The target is a DUF4286 family protein from Yinghuangia sp. ASG 101: MAKGIFLVENSPCSPEREAEFNQWYDEVHLPEMCAVEGVVSARRFAGAAGEMTYVTVYELEADDLDGVRAAISAAAVNGDIHMSDSIRKDPPSRFRILRTIGEYAPDQA

The starting binder is a nanobody, numbered sequentially rather than by an antibody scheme: QVQLVESGGGLVQPGRSLRLSCAASGYTGTIKRMAWYRQAPGKQRELVASILSTGYIYYADSVKGRFTISRDNGKNTVYLQMNSLKPEDTAVYYCNVNFSPYWGQGTQVTVSS

The predicted pose of the binder on its target:
């Protein structure tokens, strides 16, 4: 079983819709994405104050990480995963799939 | 093996109601989304309604206000109450769990005067 992340960078389409964007992400999008096989959990990150760039990291565990990406893409294209019109389209969201190749955590004993 | 068994379809007159159910078995992960789809002859399968384990519910515009999705959290069963049925609701209805590739045989709903 391979481990990795699906990393998404995007922004609200305007400052006025930022609260709507974050609410939709937290209440609808993250739970829906985590219903896809191989998507285990998600964390969201905000940029510096006034910088409306957000990053979402989905933890992936599957035999085929590219298959998980394909399943997400297909469901988004056919409308089964709901997308908000509060997302900025120009520039479009940036997506990456990355495989875990190492990790380090200091002991806490 | 994963099995999805839809039931409750039938032939009804316009304006009547039907209640569909779907039992999922053999699914090894946590079921976080259950959904109903339908496919009319010559058309693509389309999403009708979905329910997330968080309680969020989606309905297609064509059924909003007439159909109600629900699930039994203690069982892997999803329901679709279909009221005020119209001829355009005629289709085979399928359930799905977690955007998975598993599908049952479906249940036929025919609304005809």
């Amino acid at each position: 079983m391979a481990k990795g992340i699906f990393l998404v960078e995007n922004s609200p389409c305007s400052p006025e819709r930022e609260a709507e964007f974050n609410q939709w992400y937290d209440e609808v999008h993250l739970p829906e994405m985590c219903a896809v096989e191989g998507v285990v959990s998600a964390r969201r990150f905000a940029g510096a104050a006034g910088e409306m760039t957000y990053v979402t990291v989905y933890e992936l565990e599957a035999d085929d990480l590219d298959g998980v990406r394909a399943a997400i893409s297909a469901a988004a294209v056919n409308g089964d995963i709901h997308m908000s019109d509060s997302i900025r389209k120009d520039p479009p969201s940036r997506f990456r799939i990355l495989r875990t190749i190492g990790e380090y955590a200091p002991d806490q004993a | 093996q994963v099995q999805l068994v839809e039931s409750g379809g039938g032939l009804v007159q316009p304006g009547r109601s039907l209640r569909l159910s779907c039992a999922a078995s053999g699914y090894t992960g946590t079921i976080k989304r259950m959904a109903w789809y339908r496919q009319a002859p010559g058309k693509q399968r389309e999403l009708v309604a979905s329910i997330l384990s968080t309680g969020y519910i989606y309905y297609a515009d064509s059924v909003k206000g007439r159909f109600t999705i629900s699930r039994d959290n203690g069982k892997n069963t999803v329901y679709l109450q279909m009221n005020s049925l119209k001829p355009e609701d005629t289709a085979v209805y399928y359930c799905n769990v977690n955007f998975s590739p598993y599908w049952g045989q479906g249940t036929q709903v025919t609304v005809s005067s």

The site spans the target's helical residues from D26 to A35, the loop just beyond, and a second patch from A75 to H82. It mixes acidic and nonpolar side chains. The nanobody meets it with all three binding loops (CDRs) and with framework residue Y37, which hydrogen-bonds to target D80. All structures and binding changes here are computational predictions, not experimental observations.

Can I order Y to F at position 56 with F to L at position 99 without worrying about losing binding? Binder Y56, in CDR2, rests on target V28, while binder F99, in CDR3, touches target E32, A35, V36, A75, D80 and I81.

Yes, binding should improve, and this variant becomes the running best. F56 stays on target V28. L99 gives up target E32 and A75 but forms a backbone-to-backbone hydrogen bond with A35. Binder K32, R33 and L52 gain packing against target C34, A35 and V28, respectively. The smaller leucine may let the loops settle closer, though neither mutation can be credited alone.

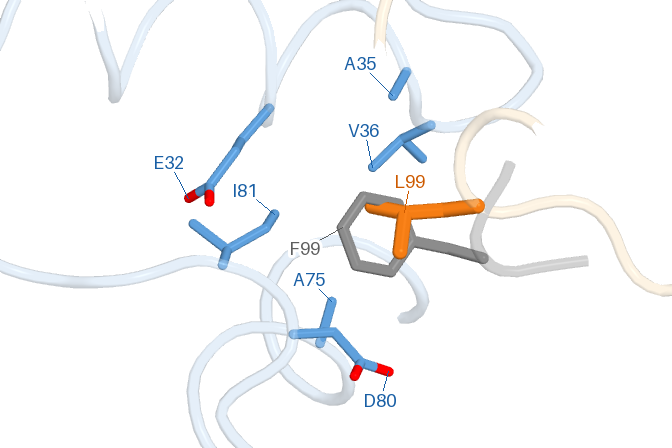
F to L at position 99, with the old side chain gray, the new one orange, and target E32, A35, V36, A75, D80 and I81 blue. Dashes in these pictures mark polar contacts in a single prediction; a bond that most other predictions lack is treated as absent in the text.

Could you tell me whether L to V at position 52 loses or gains affinity relative to the running best? Binder L52, in CDR2, lies against target V28, P31 and E32.

Neither gain nor loss is predicted, so L52 stays. Valine reaches only target P31, which suggests that the other contacts are dispensable.

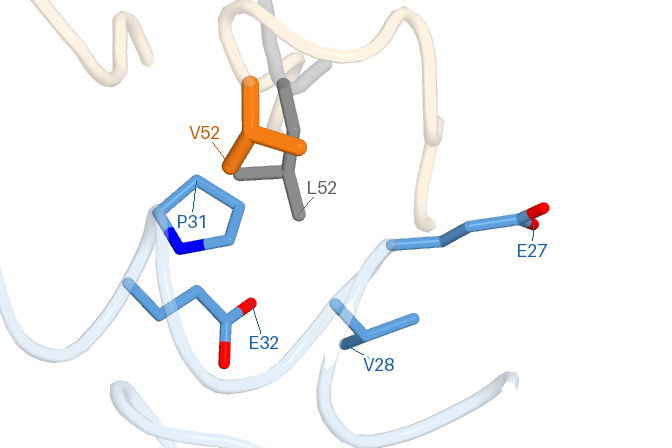
L to V at position 52, beside target E27, V28, P31 and E32.

What does Y to N at position 58, with L to R at position 99, do to affinity? Binder Y58, in CDR2, leans on target H82, and binder L99 sits among target A35, V36, D80 and I81.

It lowers predicted affinity sharply, and both mutations are dropped. No reliable bound structure emerges. A charge in a partly nonpolar pocket could be costly, as could losing the ring at 58, but the effects cannot be separated.

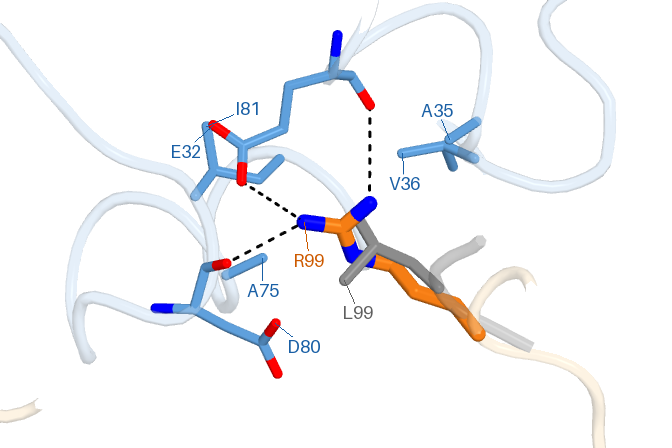
L to R at position 99, with target A35, V36, D80 and I81.

Is L to I at position 99 likely to gain or lose affinity? The leucine touches target A35, V36, D80 and I81.

Likely neither; affinity probably holds, and L99 stays. Isoleucine keeps those contacts and the backbone hydrogen bond, and also reaches target A75. The pocket seems to accept either branching pattern.

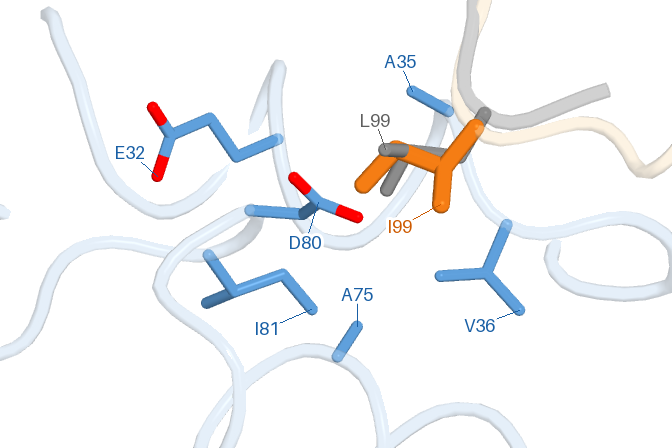
L to I at position 99, among target A35, V36, A75, D80 and I81.

Is it safe to order S to N at position 50 together with L to I at position 99? Binder S50, in CDR2, only grazes target H82, while binder L99 occupies the pocket between target A35 and I81.

Yes, binding should hold steady, leaving the running best unchanged. N50 brushes target E32 and H82, and I99 keeps the backbone bond while trading target V36 for A75. Position 50 appears too peripheral to contribute much.

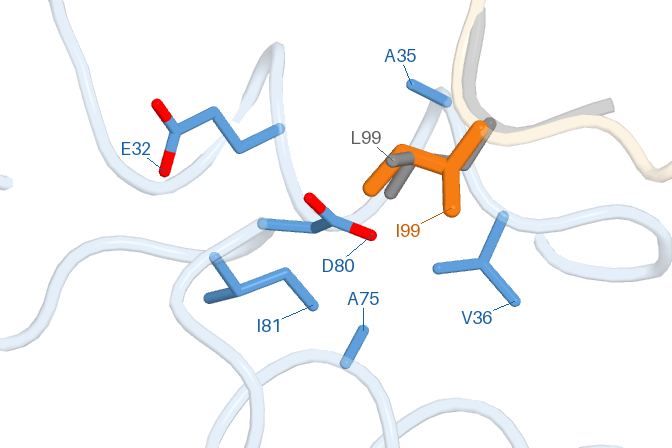
L to I at position 99, with target E32, A35, V36, A75, D80 and I81.

Would you tell me whether S to A at position 50 loses or gains affinity? The serine has only its faint contact with target H82.

Neither is expected, so S50 remains. Alanine makes no lasting contact with the target, and the serine hydroxyl apparently adds little.

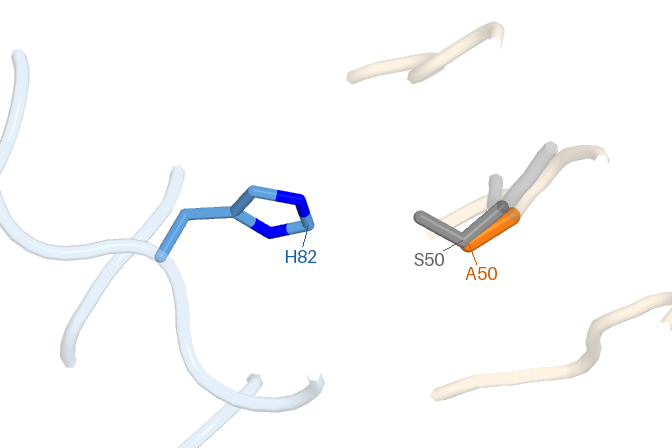
S to A at position 50, near target H82.

What does N to Y at position 98 do to affinity? Binder N98, in CDR3, sits against target A35.

It greatly lowers computed affinity and is set aside. The variant has no dependable placement on the target. A large ring may simply not fit so close to the target's helix.

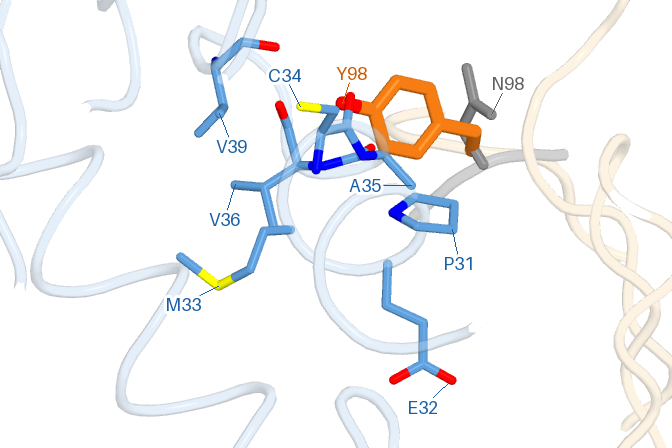
N to Y at position 98, overlaid on the earlier design's pose, with target P31 through V36 and V39.

Is T to F at position 54 likely to gain or lose affinity? In the running best, T54 of CDR2 hydrogen-bonds to the backbone of target E27 and nestles against E27 and P31.

It is likely to lose a great deal, so T54 stays. The bound arrangement is uncertain. Phenylalanine removes the hydrogen-bonding hydroxyl and adds bulk, and either could be responsible.

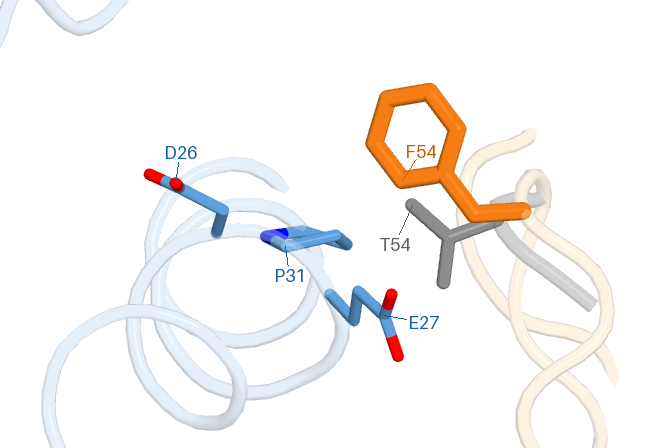
T to F at position 54, beside target D26, E27 and P31.

Can I order L to H at position 99 without risking binding? The leucine contacts target A35, V36, D80 and I81.

No, binding likely drops steeply, and L99 is kept. No trustworthy complex is predicted. Histidine's polar ring is probably a poor partner for the pocket's nonpolar side chains.

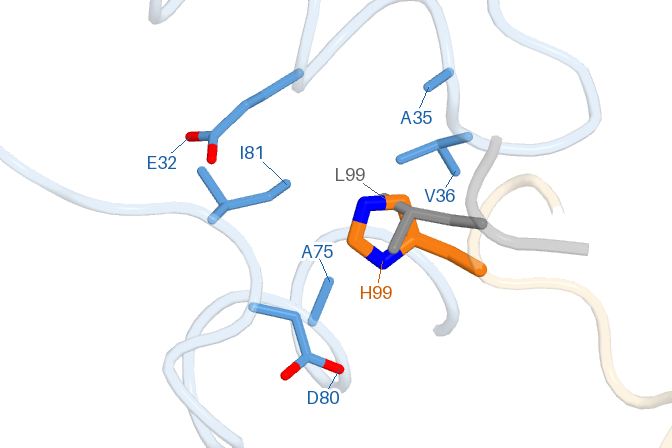
L to H at position 99, among target A35, V36, D80 and I81.

Could you say whether L to M at position 99 loses or gains affinity? It replaces the same leucine, lodged between target A35, V36, D80 and I81.

Neither is predicted, and the running best stands. Methionine keeps the backbone bond and exchanges target V36 for E32. Its flexible, nonpolar chain seems to serve as well as a branched one.

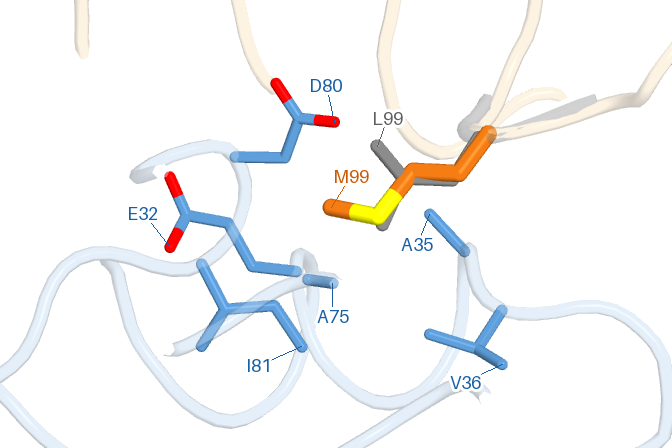
L to M at position 99, with target E32, A35, V36, D80 and I81.

What happens to affinity with R to L at position 33 and Y to I at position 58? Binder R33, in CDR1, touches target A35, and binder Y58 meets target H82.

Predicted affinity falls a long way, and neither mutation is kept. The new contacts cannot be assigned with confidence. Losing a positive charge near an acidic surface may hurt, as may losing the ring against target H82.

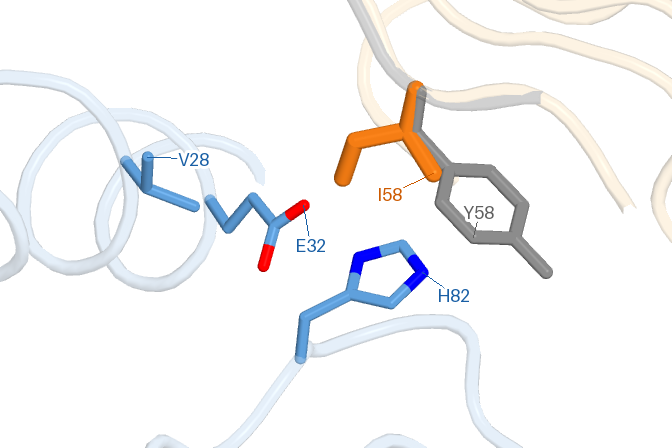
Y to I at position 58, overlaid on the earlier design's pose, with target V28, E32 and H82.

Is T to S at position 54, with Y to F at position 58, likely to gain or lose affinity? Binder T54 bonds to target E27 and touches P31, while binder Y58 rests on target H82.

It is likely to lose affinity, so the running best stands. S54 preserves the hydrogen bond but no longer reaches target P31. F58 keeps target H82 and adds V28. The cost could come from threonine's missing methyl, tyrosine's missing hydroxyl, or both.

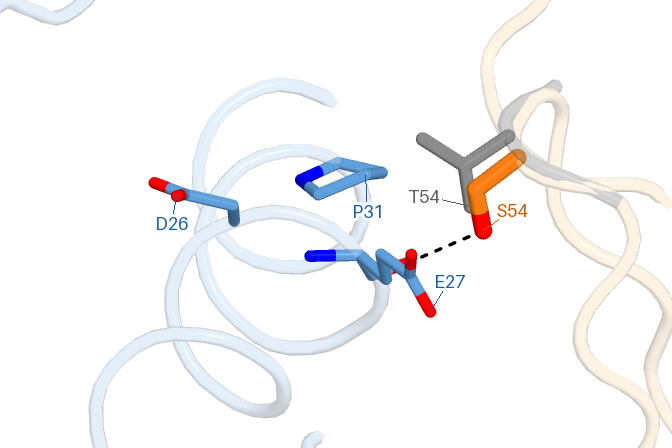
T to S at position 54, beside target D26, E27 and P31.

Can I order L to E at position 99 and expect to keep binding? The leucine's neighbors are target A35, V36, D80 and I81.

No, binding likely drops severely, and the mutation is discarded. Glutamate retains the backbone bond but loses target V36 and I81. Binder R33 and Y37 also lose their packing against target A35 and D80, respectively. A negative charge probably sits badly in a partly nonpolar pocket flanked by target E32 and D80.

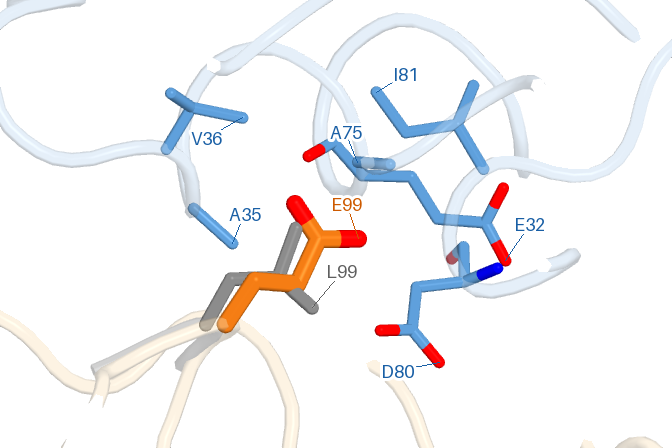
L to E at position 99, with target E32, A35, V36, D80 and I81.

Could you tell me whether N to D at position 98 loses or gains affinity? The asparagine lies against target A35.

It gains predicted affinity and becomes the running best. D98 still touches target A35, while binder K32 loses its hydrogen bond to the backbone of target C34, and binder L99 loses target V36. These contacts do not explain the gain.

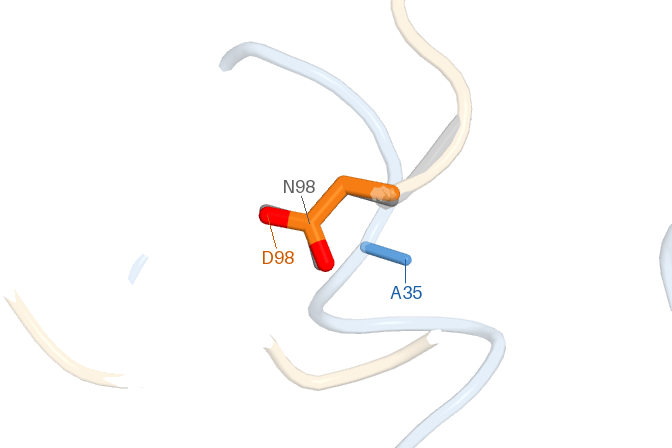
N to D at position 98, next to target A35.

What does F to D at position 56 do to affinity? Binder F56 rests on target V28.

It leaves modelled affinity about the same, so F56 stays. Aspartate still touches target V28, although it brings a like charge close to target E27. This position apparently does not need a ring.

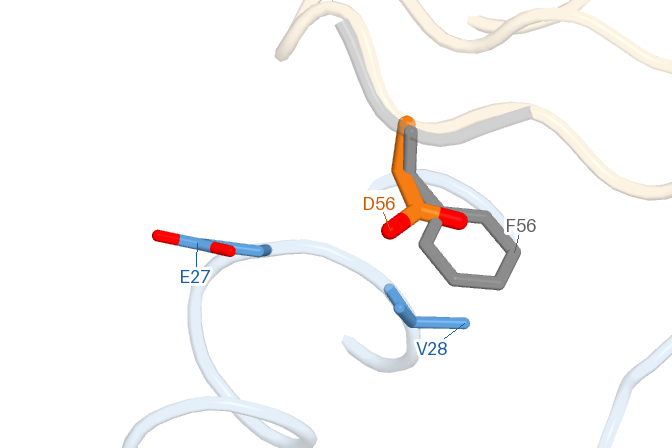
F to D at position 56, beside target E27 and V28.

Is R to Y at position 33 likely to gain or lose affinity? In the running best, R33 only skims target A35 and D80.

It is likely to lose heavily, and R33 remains. No convincing bound structure is found. The arginine's light contacts do not account for so large an effect, but its charge may complement the acidic site, or it may support neighboring binder residues.

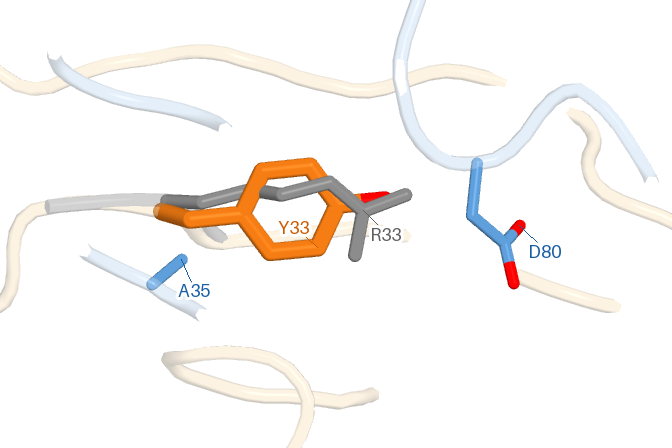
R to Y at position 33, overlaid on the earlier design's pose, with target A35 and D80.

Can I order K to F at position 32 without worrying about binding? Binder K32, in CDR1, lies against target A35.

No, binding likely drops sharply, so K32 is retained. The ring touches target P31 and C34 as well as A35, so broader contact is no guarantee of improvement. The loss may reflect the missing positive charge or an awkward fit for the rigid ring.

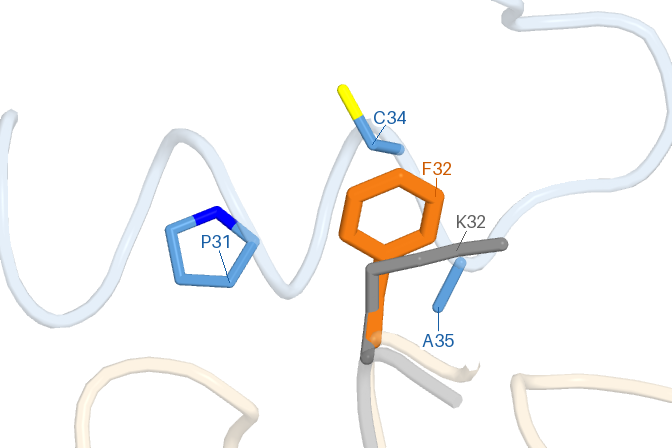
K to F at position 32, with target P31, C34 and A35.

Would you say whether T to V at position 54 loses or gains affinity? The threonine touches target E27 and P31 and hydrogen-bonds to the E27 backbone.

A large loss is predicted, and T54 stays. Valine has nearly the same shape but no hydroxyl, and it makes only glancing contact with target E27. This suggests that the hydrogen bond holds this part of CDR2 against the helix.

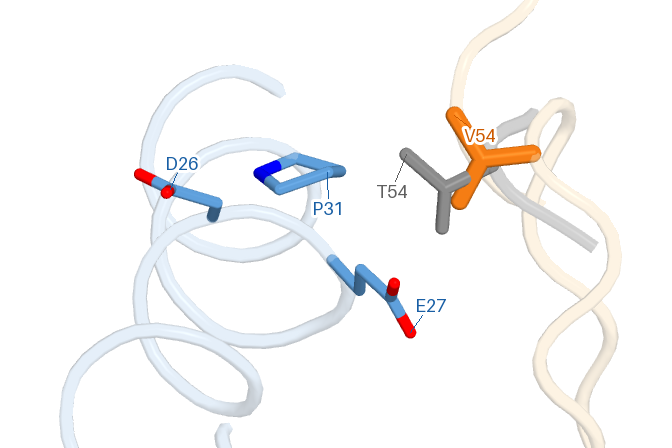
T to V at position 54, beside target D26, E27 and P31.

What does Y to A at position 58, with D to P at position 98, do to affinity? Binder Y58 contacts target H82, and binder D98 contacts target A35.

It lowers predicted affinity drastically, and neither mutation is adopted. The complex cannot be modelled reliably. Alanine removes the ring, while proline removes a charge and may distort CDR3, so either could be at fault.

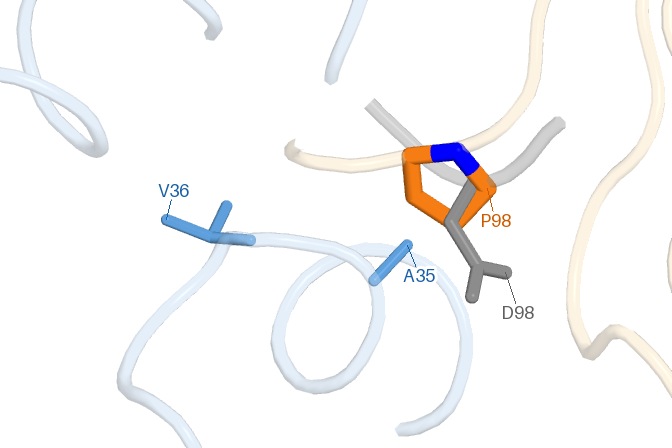
D to P at position 98, overlaid on the earlier design's pose, with target A35 and V36.

Which design comes out best overall?

It carries Y to F at position 56, N to D at position 98 and F to L at position 99. It is predicted to bind better than the starting nanobody, and its interface is modelled with confidence.

Its sequence is: QVQLVESGGGLVQPGRSLRLSCAASGYTGTIKRMAWYRQAPGKQRELVASILSTGFIYYADSVKGRFTISRDNGKNTVYLQMNSLKPEDTAVYYCNVDLSPYWGQGTQVTVSS

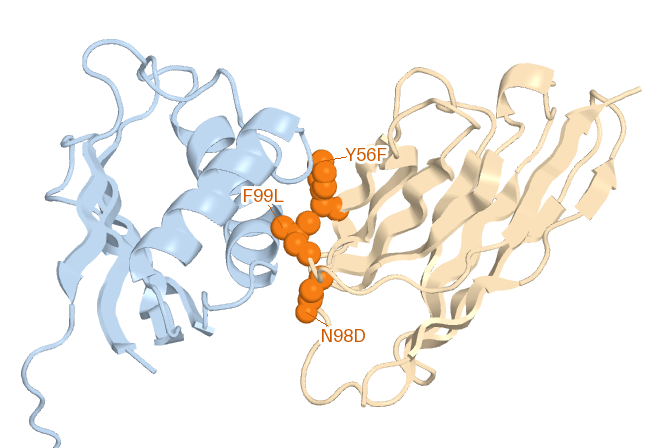
The whole final complex, with the target pale blue, the binder pale orange, and side chains that differ from the start as orange spheres.

What does this target want from a binder?

The predictions favor a nonpolar side chain at binder position 99, against target A35, D80 and I81, with a backbone hydrogen bond to A35. Leucine, isoleucine and methionine serve about equally. At binder position 98 they prefer aspartate to asparagine. At 54 they favor threonine, which both bonds to the backbone of target E27 and reaches P31.

They also favor keeping the binder's positive K32 and R33, and probably Y58 against target H82, although Y58 is only ever changed alongside another residue. Binder Y37 hydrogen-bonds to target D80 in both the starting and final designs, but its importance is untested. Binder positions 50, 52 and 56 tolerate the substitutions tried.

On the binder, the predictions argue against charged or polar side chains at 99, aromatic rings at 32, 33, 54 or 98, and removing the hydroxyl at 54.